Researcher: A methionine in a glycine-rich loop marks this site on the DUF2141 domain-containing protein from Algibacter mikhailovii. Our starting design is an 80-residue minibinder.

Target: MNLFIKITVLFMFLVALNEKQEAKTFDIKVIVKNAESDKGKMFFGLHDNEDDFLKKEVRGEIELISKNTSSTIFKNVPVGTYAISVFHDENDNGQLDTNSFGIPNESYGCSNNARGFMGPPKWKNAKFELRDKNLTLTIDL

Starting binder: MNFFGYDFDDIFERRKDSMSRSELREFALALYRHAMRVLPRENQGRFRDYVERSERRNGGNFTREQVERIMEYFKELYRQ

Predicted complex (target, then binder):
Amino acid sequence: MNLFIKITVLFMFLVALNEKQEAKTFDIKVIVKNAESDKGKMFFGLHDNEDDFLKKEVRGEIELISKNTSSTIFKNVPVGTYAISVFHDENDNGQLDTNSFGIPNESYGCSNNARGFMGPPKWKNAKFELRDKNLTLTIDL
Amino acid sequence: MNFFGYDFDDIFERRKDSMSRSELREFALALYRHAMRVLPRENQGRFRDYVERSERRNGGNFTREQVERIMEYFKELYRQ
Repeated sequence: MNLFIKITVLFMFLVALNEKQEAKTFDIKVIVKNAESDKGKMFFGLHDNEDDFLKKEVRGEIELISKNTSSTIFKNVPVGTYAISVFHDENDNGQLDTNSFGIPNESYGCSNNARGFMGPPKWKNAKFELRDKNLTLTIDL
Repeated sequence: MNFFGYDFDDIFERRKDSMSRSELREFALALYRHAMRVLPRENQGRFRDYVERSERRNGGNFTREQVERIMEYFKELYRQ
């Protein structure tokens, strides 16, 4: 086997190895407990940065509720730092209902069960790391 | 999904002089619901009792002064 063929085979092998390592992803299973009812739907949001937390998710999932519980899986999520937000769209209008002050009327929660003092939870308390394994997170409403 | 940063102190300070009776009740109930999510269990009963007494004294509604005191009591219990 000449040198040119040996170099070509080695290059293809290295490319194949690199492709495997570039695809480091894991799944995030999110379980929401203590929904007030089984009516409507549960909205799940995955956030990858502080500025968009509670404003704009990078991925969203919508699930039914059964026995006051809902769950979803965010599949093939790249390694990184994230936070999860959830809200119970109980009247099934596709939105988080707010009162006349812009304060949520519907149940909501986030990762680490983070709570805010005089307002919504903050990224720093809700964030978690996805590093080397699939995660299962529980959020209590 | 989009729910913005709301802040009970900021809202009350901006709106306290313009809130109707129904808006004061709406704000107080939102504050109550928030407090029951974030207060330690041992302080939830005390807060509930305080809010219920305030409500009874004003015929099922809340004055601006009552809402202000309810907010201050929440903050006191939260820091414990």

Modeller: That is the target's Met118, which the binder meets alongside a second loop bearing Phe101 and Ile103. All structures and outcomes here are computed, not measured. Each round is compared with the template, the best design so far.

Researcher: What does F3M+A30L do?

Modeller: It is predicted to bind far more weakly. In the binder's opening loop, Met3 keeps Phe3's backbone hydrogen bond to the target's Leu54 and its packing on Leu96, adding side-chain contact with Leu54 and Tyr108. In helix 2, Leu30 touches the target's Phe101 as well as Ile103, but binder Glu23 and Glu26 lose contacts with that loop. Crowding is possible, though this pair cannot separate the changes.

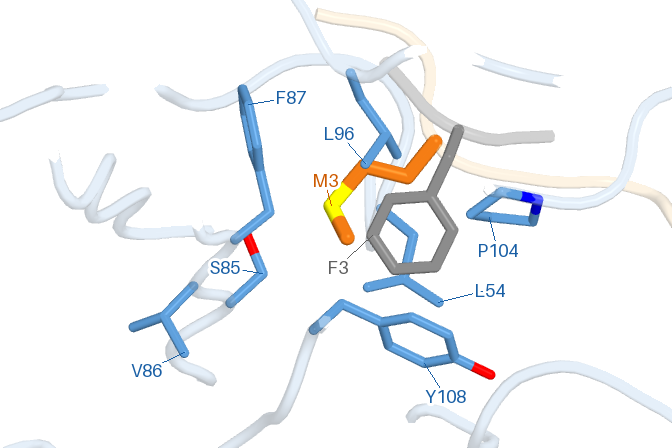
F3M, with the old side chain gray, the new one orange and target residues, including Leu54, Leu96 and Tyr108, blue. The close-ups each come from a single predicted structure, whose polar contacts are dashed; only those that persist from model to model count as bonds in the text.

Researcher: And V38L+P40S?

Modeller: The pair scores about level with the template. Leu38, in helix 2, keeps valine's contact with the target's Arg115 and reaches Phe117, to no evident benefit. Loop position 40 has no steady contact either way.

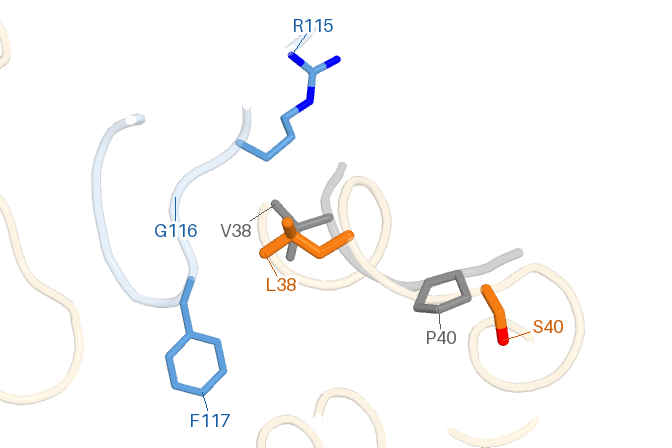
V38L+P40S, with the target's Arg115, Gly116 and Phe117.

Researcher: How does F8A+R37E fare?

Modeller: It is a much poorer predicted binder, with no reliable placement on the target. Phe8, in helix 1, lies against the target's Ile103 and Met118 and makes a backbone hydrogen bond to Met118; Arg37, in helix 2, rests on the target's Tyr108. Removing the ring or reversing the charge could each be responsible.

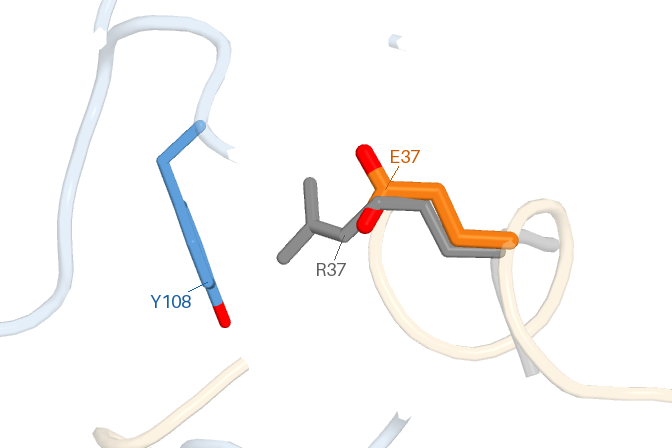
R37E, laid onto the earlier design's pose, with the target's Tyr108.

Researcher: What about R57E, in helix 3?

Modeller: Predicted binding is essentially unchanged. Neither side chain holds a contact with the target, which probably explains why this charge reversal is tolerated.

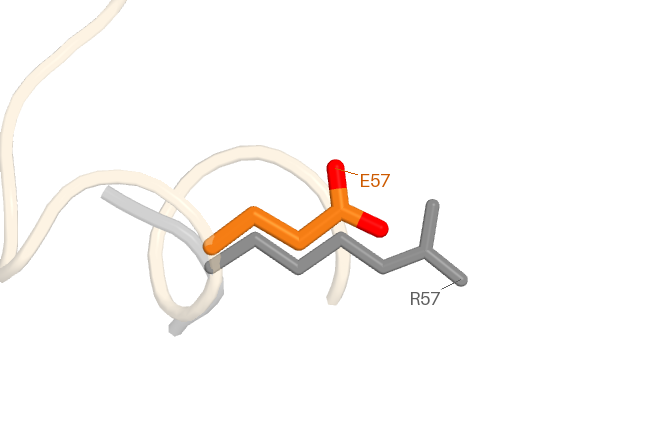
R57E, with no target residue close enough to draw.

Researcher: What comes of A30L+R79E?

Modeller: It scores far below the template. Arg79, in helix 4, only grazes the target's Phe117, and glutamate loses that touch. Leu30 again reaches the target's Phe101, and binder Glu26 again loses its contact with Asn99 and its hydrogen bond to the Ser100 backbone. A30L is never tested alone, but the repetition suggests that leucine is too bulky against this loop.

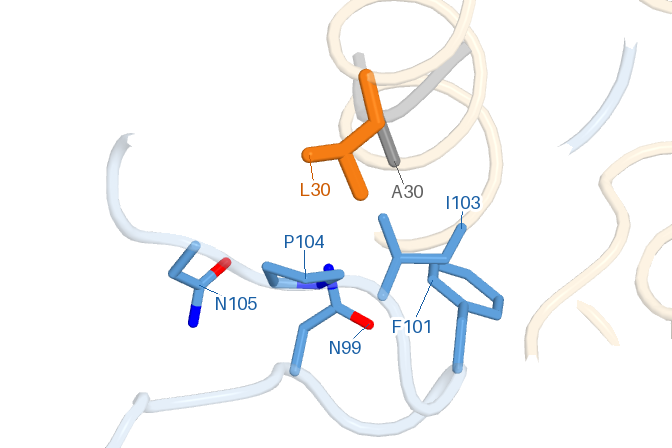
A30L, with target residues including Asn99, Phe101 and Ile103.

Researcher: And D7E+R15E?

Modeller: This variant is predicted to bind more weakly. Where Asp7 brushes the target's Met118, the longer Glu7 forms a salt bridge with Lys122. Glu15, in helix 1, packs on the target's Phe101, which arginine hardly reaches. These apparent gains do not explain the decline.

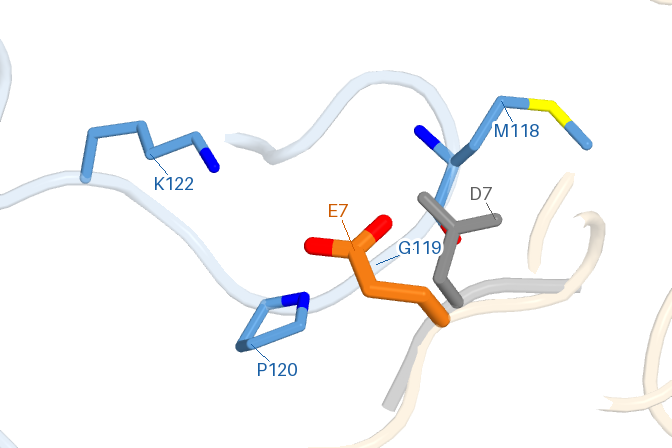
D7E, with target residues including Met118 and Lys122.

Researcher: How does F8Y+R37L compare?

Modeller: It scores about the same as the template. Tyr8 preserves phenylalanine's packing on the target's Ile103 and Met118, and the backbone bond. Leu37 gives up the target's Tyr108 and only skims Arg115. So arginine seems dispensable here, and the loss with F8A+R37E may reflect the missing ring, the added negative charge, or both.

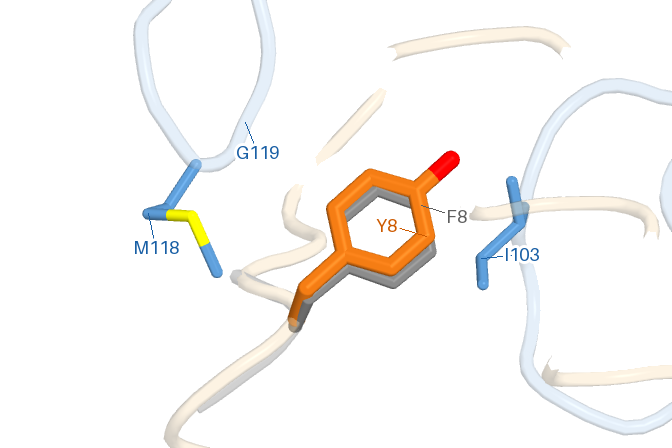
F8Y, with the target's Ile103, Met118 and Gly119.

Researcher: What does L31F do in helix 2?

Modeller: It gives a better predicted binder and becomes the template. Leu31 has no steady target contact, whereas Phe31 packs on the target's Met118. Methionine's flexible, sulfur-containing side chain sits well against aromatic rings, which plausibly explains the gain.

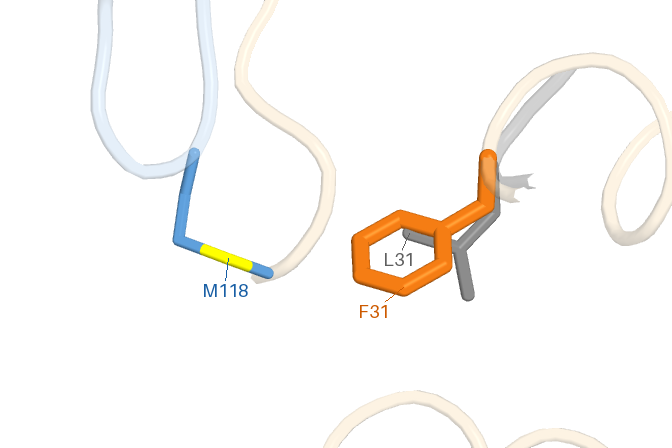
L31F, with the target's Met118.

Researcher: And E23Q, in the same helix?

Modeller: Predicted binding hardly moves, so Glu23 stays. It lies against the target's Phe101, which glutamine only brushes. Neither the charge nor that contact appears essential.

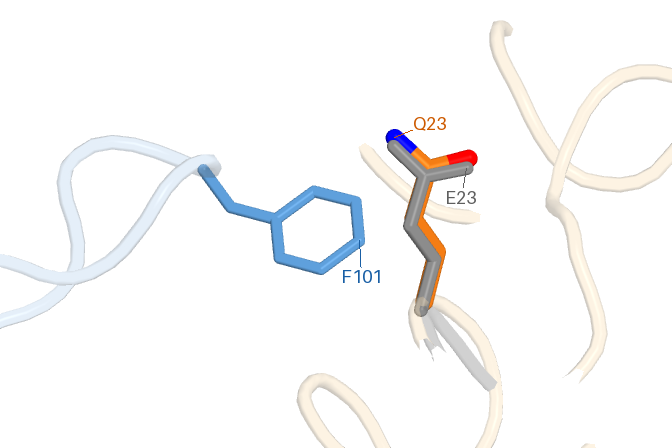
E23Q, with the target's Phe101.

Researcher: What happens with A35Q?

Modeller: It is predicted to bind more tightly and is carried forward. Ala35, in helix 2, makes no lasting contact. Gln35 packs on the target's Met118 and hydrogen-bonds to the backbone of Gly116 and Met118. Loops often leave backbone groups unpaired, and a long side chain ending in an amide seems suited to reaching them. Nearby, binder Arg33 gains a salt bridge with the target's Glu36, and binder His34 a hydrogen bond to the Pro104 backbone.

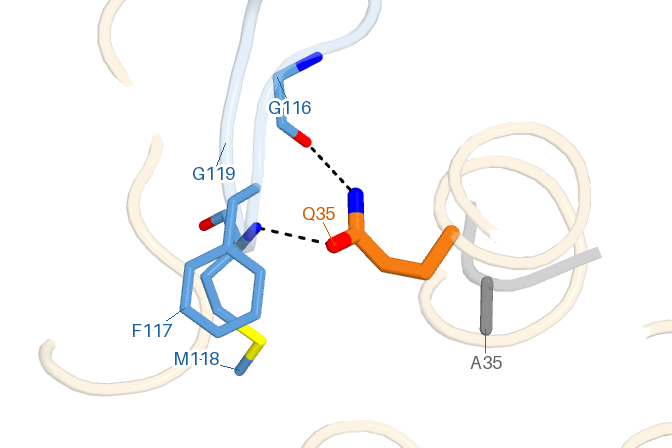
A35Q, with the target's Gly116, Phe117, Met118 and Gly119.

Researcher: And Q35Y?

Modeller: It scores far below the template and has no dependable pose. Glutamine's bonds to the target backbone probably need its amide and flexibility, which a large, rigid ring cannot supply.

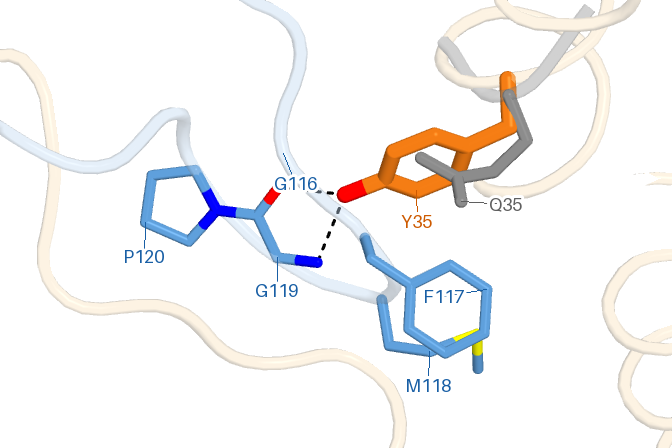
Q35Y, with the target loop from Gly116 to Pro120.

Researcher: What about F3L+F4N, in the opening loop?

Modeller: The pair scores above the template and replaces it. In the outgoing template, Phe3 no longer has a steady contact. Leu3 restores the backbone hydrogen bond to the target's Leu54 and nestles against Leu54, Leu96, Pro104 and Tyr108. Phe4 only grazes the target's Leu54, and Asn4 has no steady partner. Leucine may fit this hydrophobic patch better, and asparagine may spare an exposed ring, but neither change is isolated.

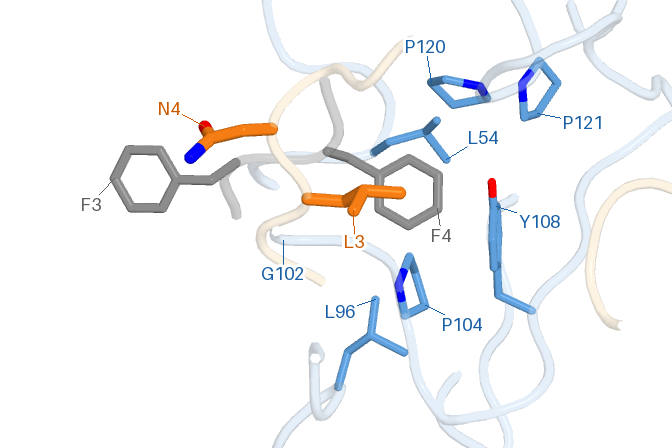
F3L+F4N, with target residues including Leu54, Leu96, Pro104 and Tyr108.

Researcher: How does Y6W fare in that loop?

Modeller: It is a poorer predicted binder. Tyr6 packs on the target's Ile103, Pro104, Gly119 and Pro120 and hydrogen-bonds to Tyr108. Tryptophan keeps the packing but merely rests against Tyr108, which binder Leu3 stops touching. The missing hydroxyl and extra bulk are likely causes.

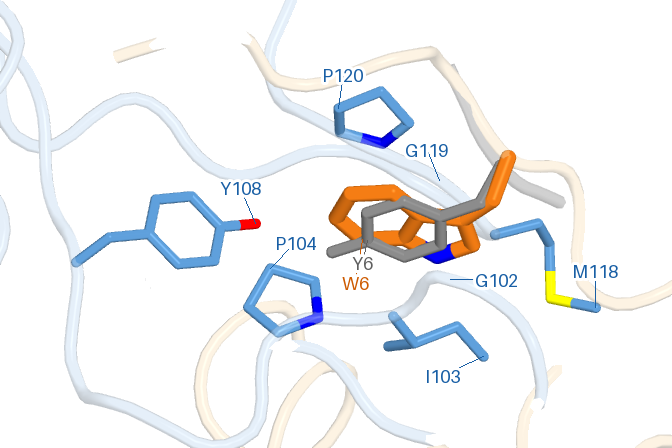
Y6W, with target residues including Ile103, Pro104, Tyr108 and Pro120.

Researcher: What does Q35Y do on the current template?

Modeller: Again it is predicted to bind far more weakly. This time there is a pose: Tyr35 packs on the target's Met118 and bonds to the Gly119 backbone, but the bonds to Gly116 and Met118 are gone. Binder Arg33 also loses the target's Glu36 and Ser107. Touching Met118 apparently cannot replace glutamine's polar fit.

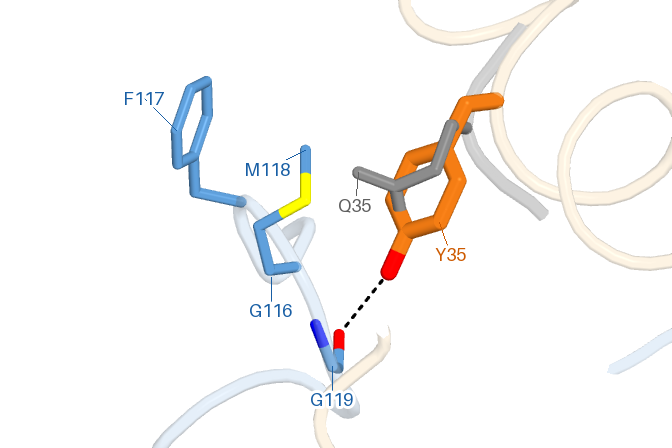
Q35Y, with the target's Gly116, Phe117, Met118 and Gly119.

Researcher: And M71V, in helix 4?

Modeller: It scores roughly even with the template, so methionine stays. Both side chains only skim the target's Met118, suggesting a peripheral position.

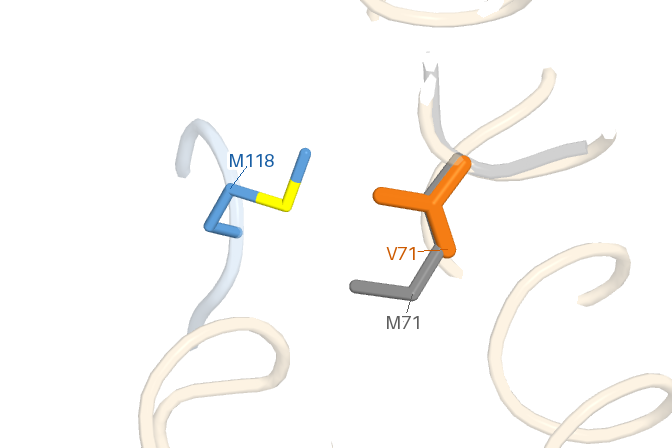
M71V, with the target's Met118.

Researcher: What about Y6R?

Modeller: That is a far poorer predicted binder. Arginine loses the target's Ile103, Pro104 and Tyr108, and scarcely reaches Gly119 and Pro120. A flexible, charged side chain seems ill suited to this largely nonpolar spot. Tryptophan's smaller penalty suggests that the ring matters, as well as the hydroxyl.

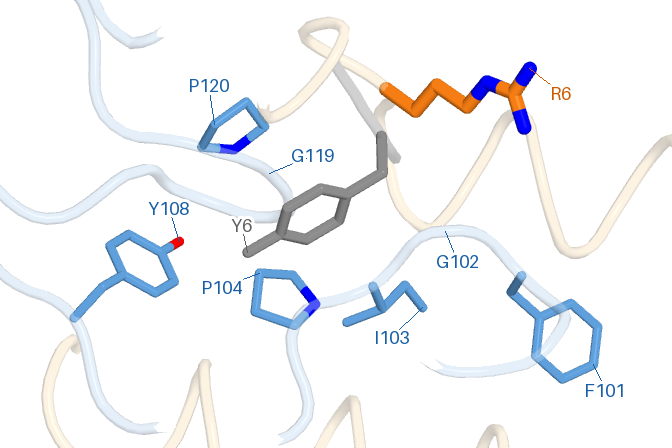
Y6R, with target residues including Ile103, Tyr108, Gly119 and Pro120.

Researcher: Which design comes out best?

Modeller: The one carrying F3L+F4N+L31F+A35Q. It scores far above the start, with a confidently predicted interface.

Its sequence: MNLNGYDFDDIFERRKDSMSRSELREFALAFYRHQMRVLPRENQGRFRDYVERSERRNGGNFTREQVERIMEYFKELYRQ

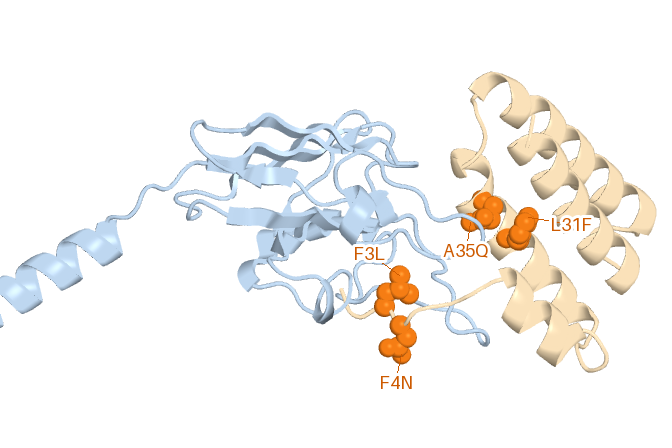
The final complex, with the target pale blue, the binder pale orange and side chains that differ from the start as orange spheres.

Researcher: So what does this target want from a binder?

Modeller: The predictions favor surrounding the target's Met118 with aromatic rings, at binder positions 8, 31 and 74, while Gln35 bonds to the loop's backbone. They favor tyrosine at 6, packed between the target's loops and bonded to Tyr108, and Leu3, tested together with Asn4, on the patch around Leu54 and Leu96. In the modelled complex, binder Ile11, Met19 and Phe27 cover the target's Phe101, Glu26 bonds to Ser100, and Tyr78 rests on Phe117, though no round changes those binder residues.

They disfavor tyrosine at 35 and tryptophan or arginine at 6. With less certainty, since the changes come in pairs, they argue against leucine at 30, F8A+R37E and D7E+R15E. Extra contacts alone do not ensure tighter predicted binding; the favored changes add packing or backbone bonds while leaving the main interface in place.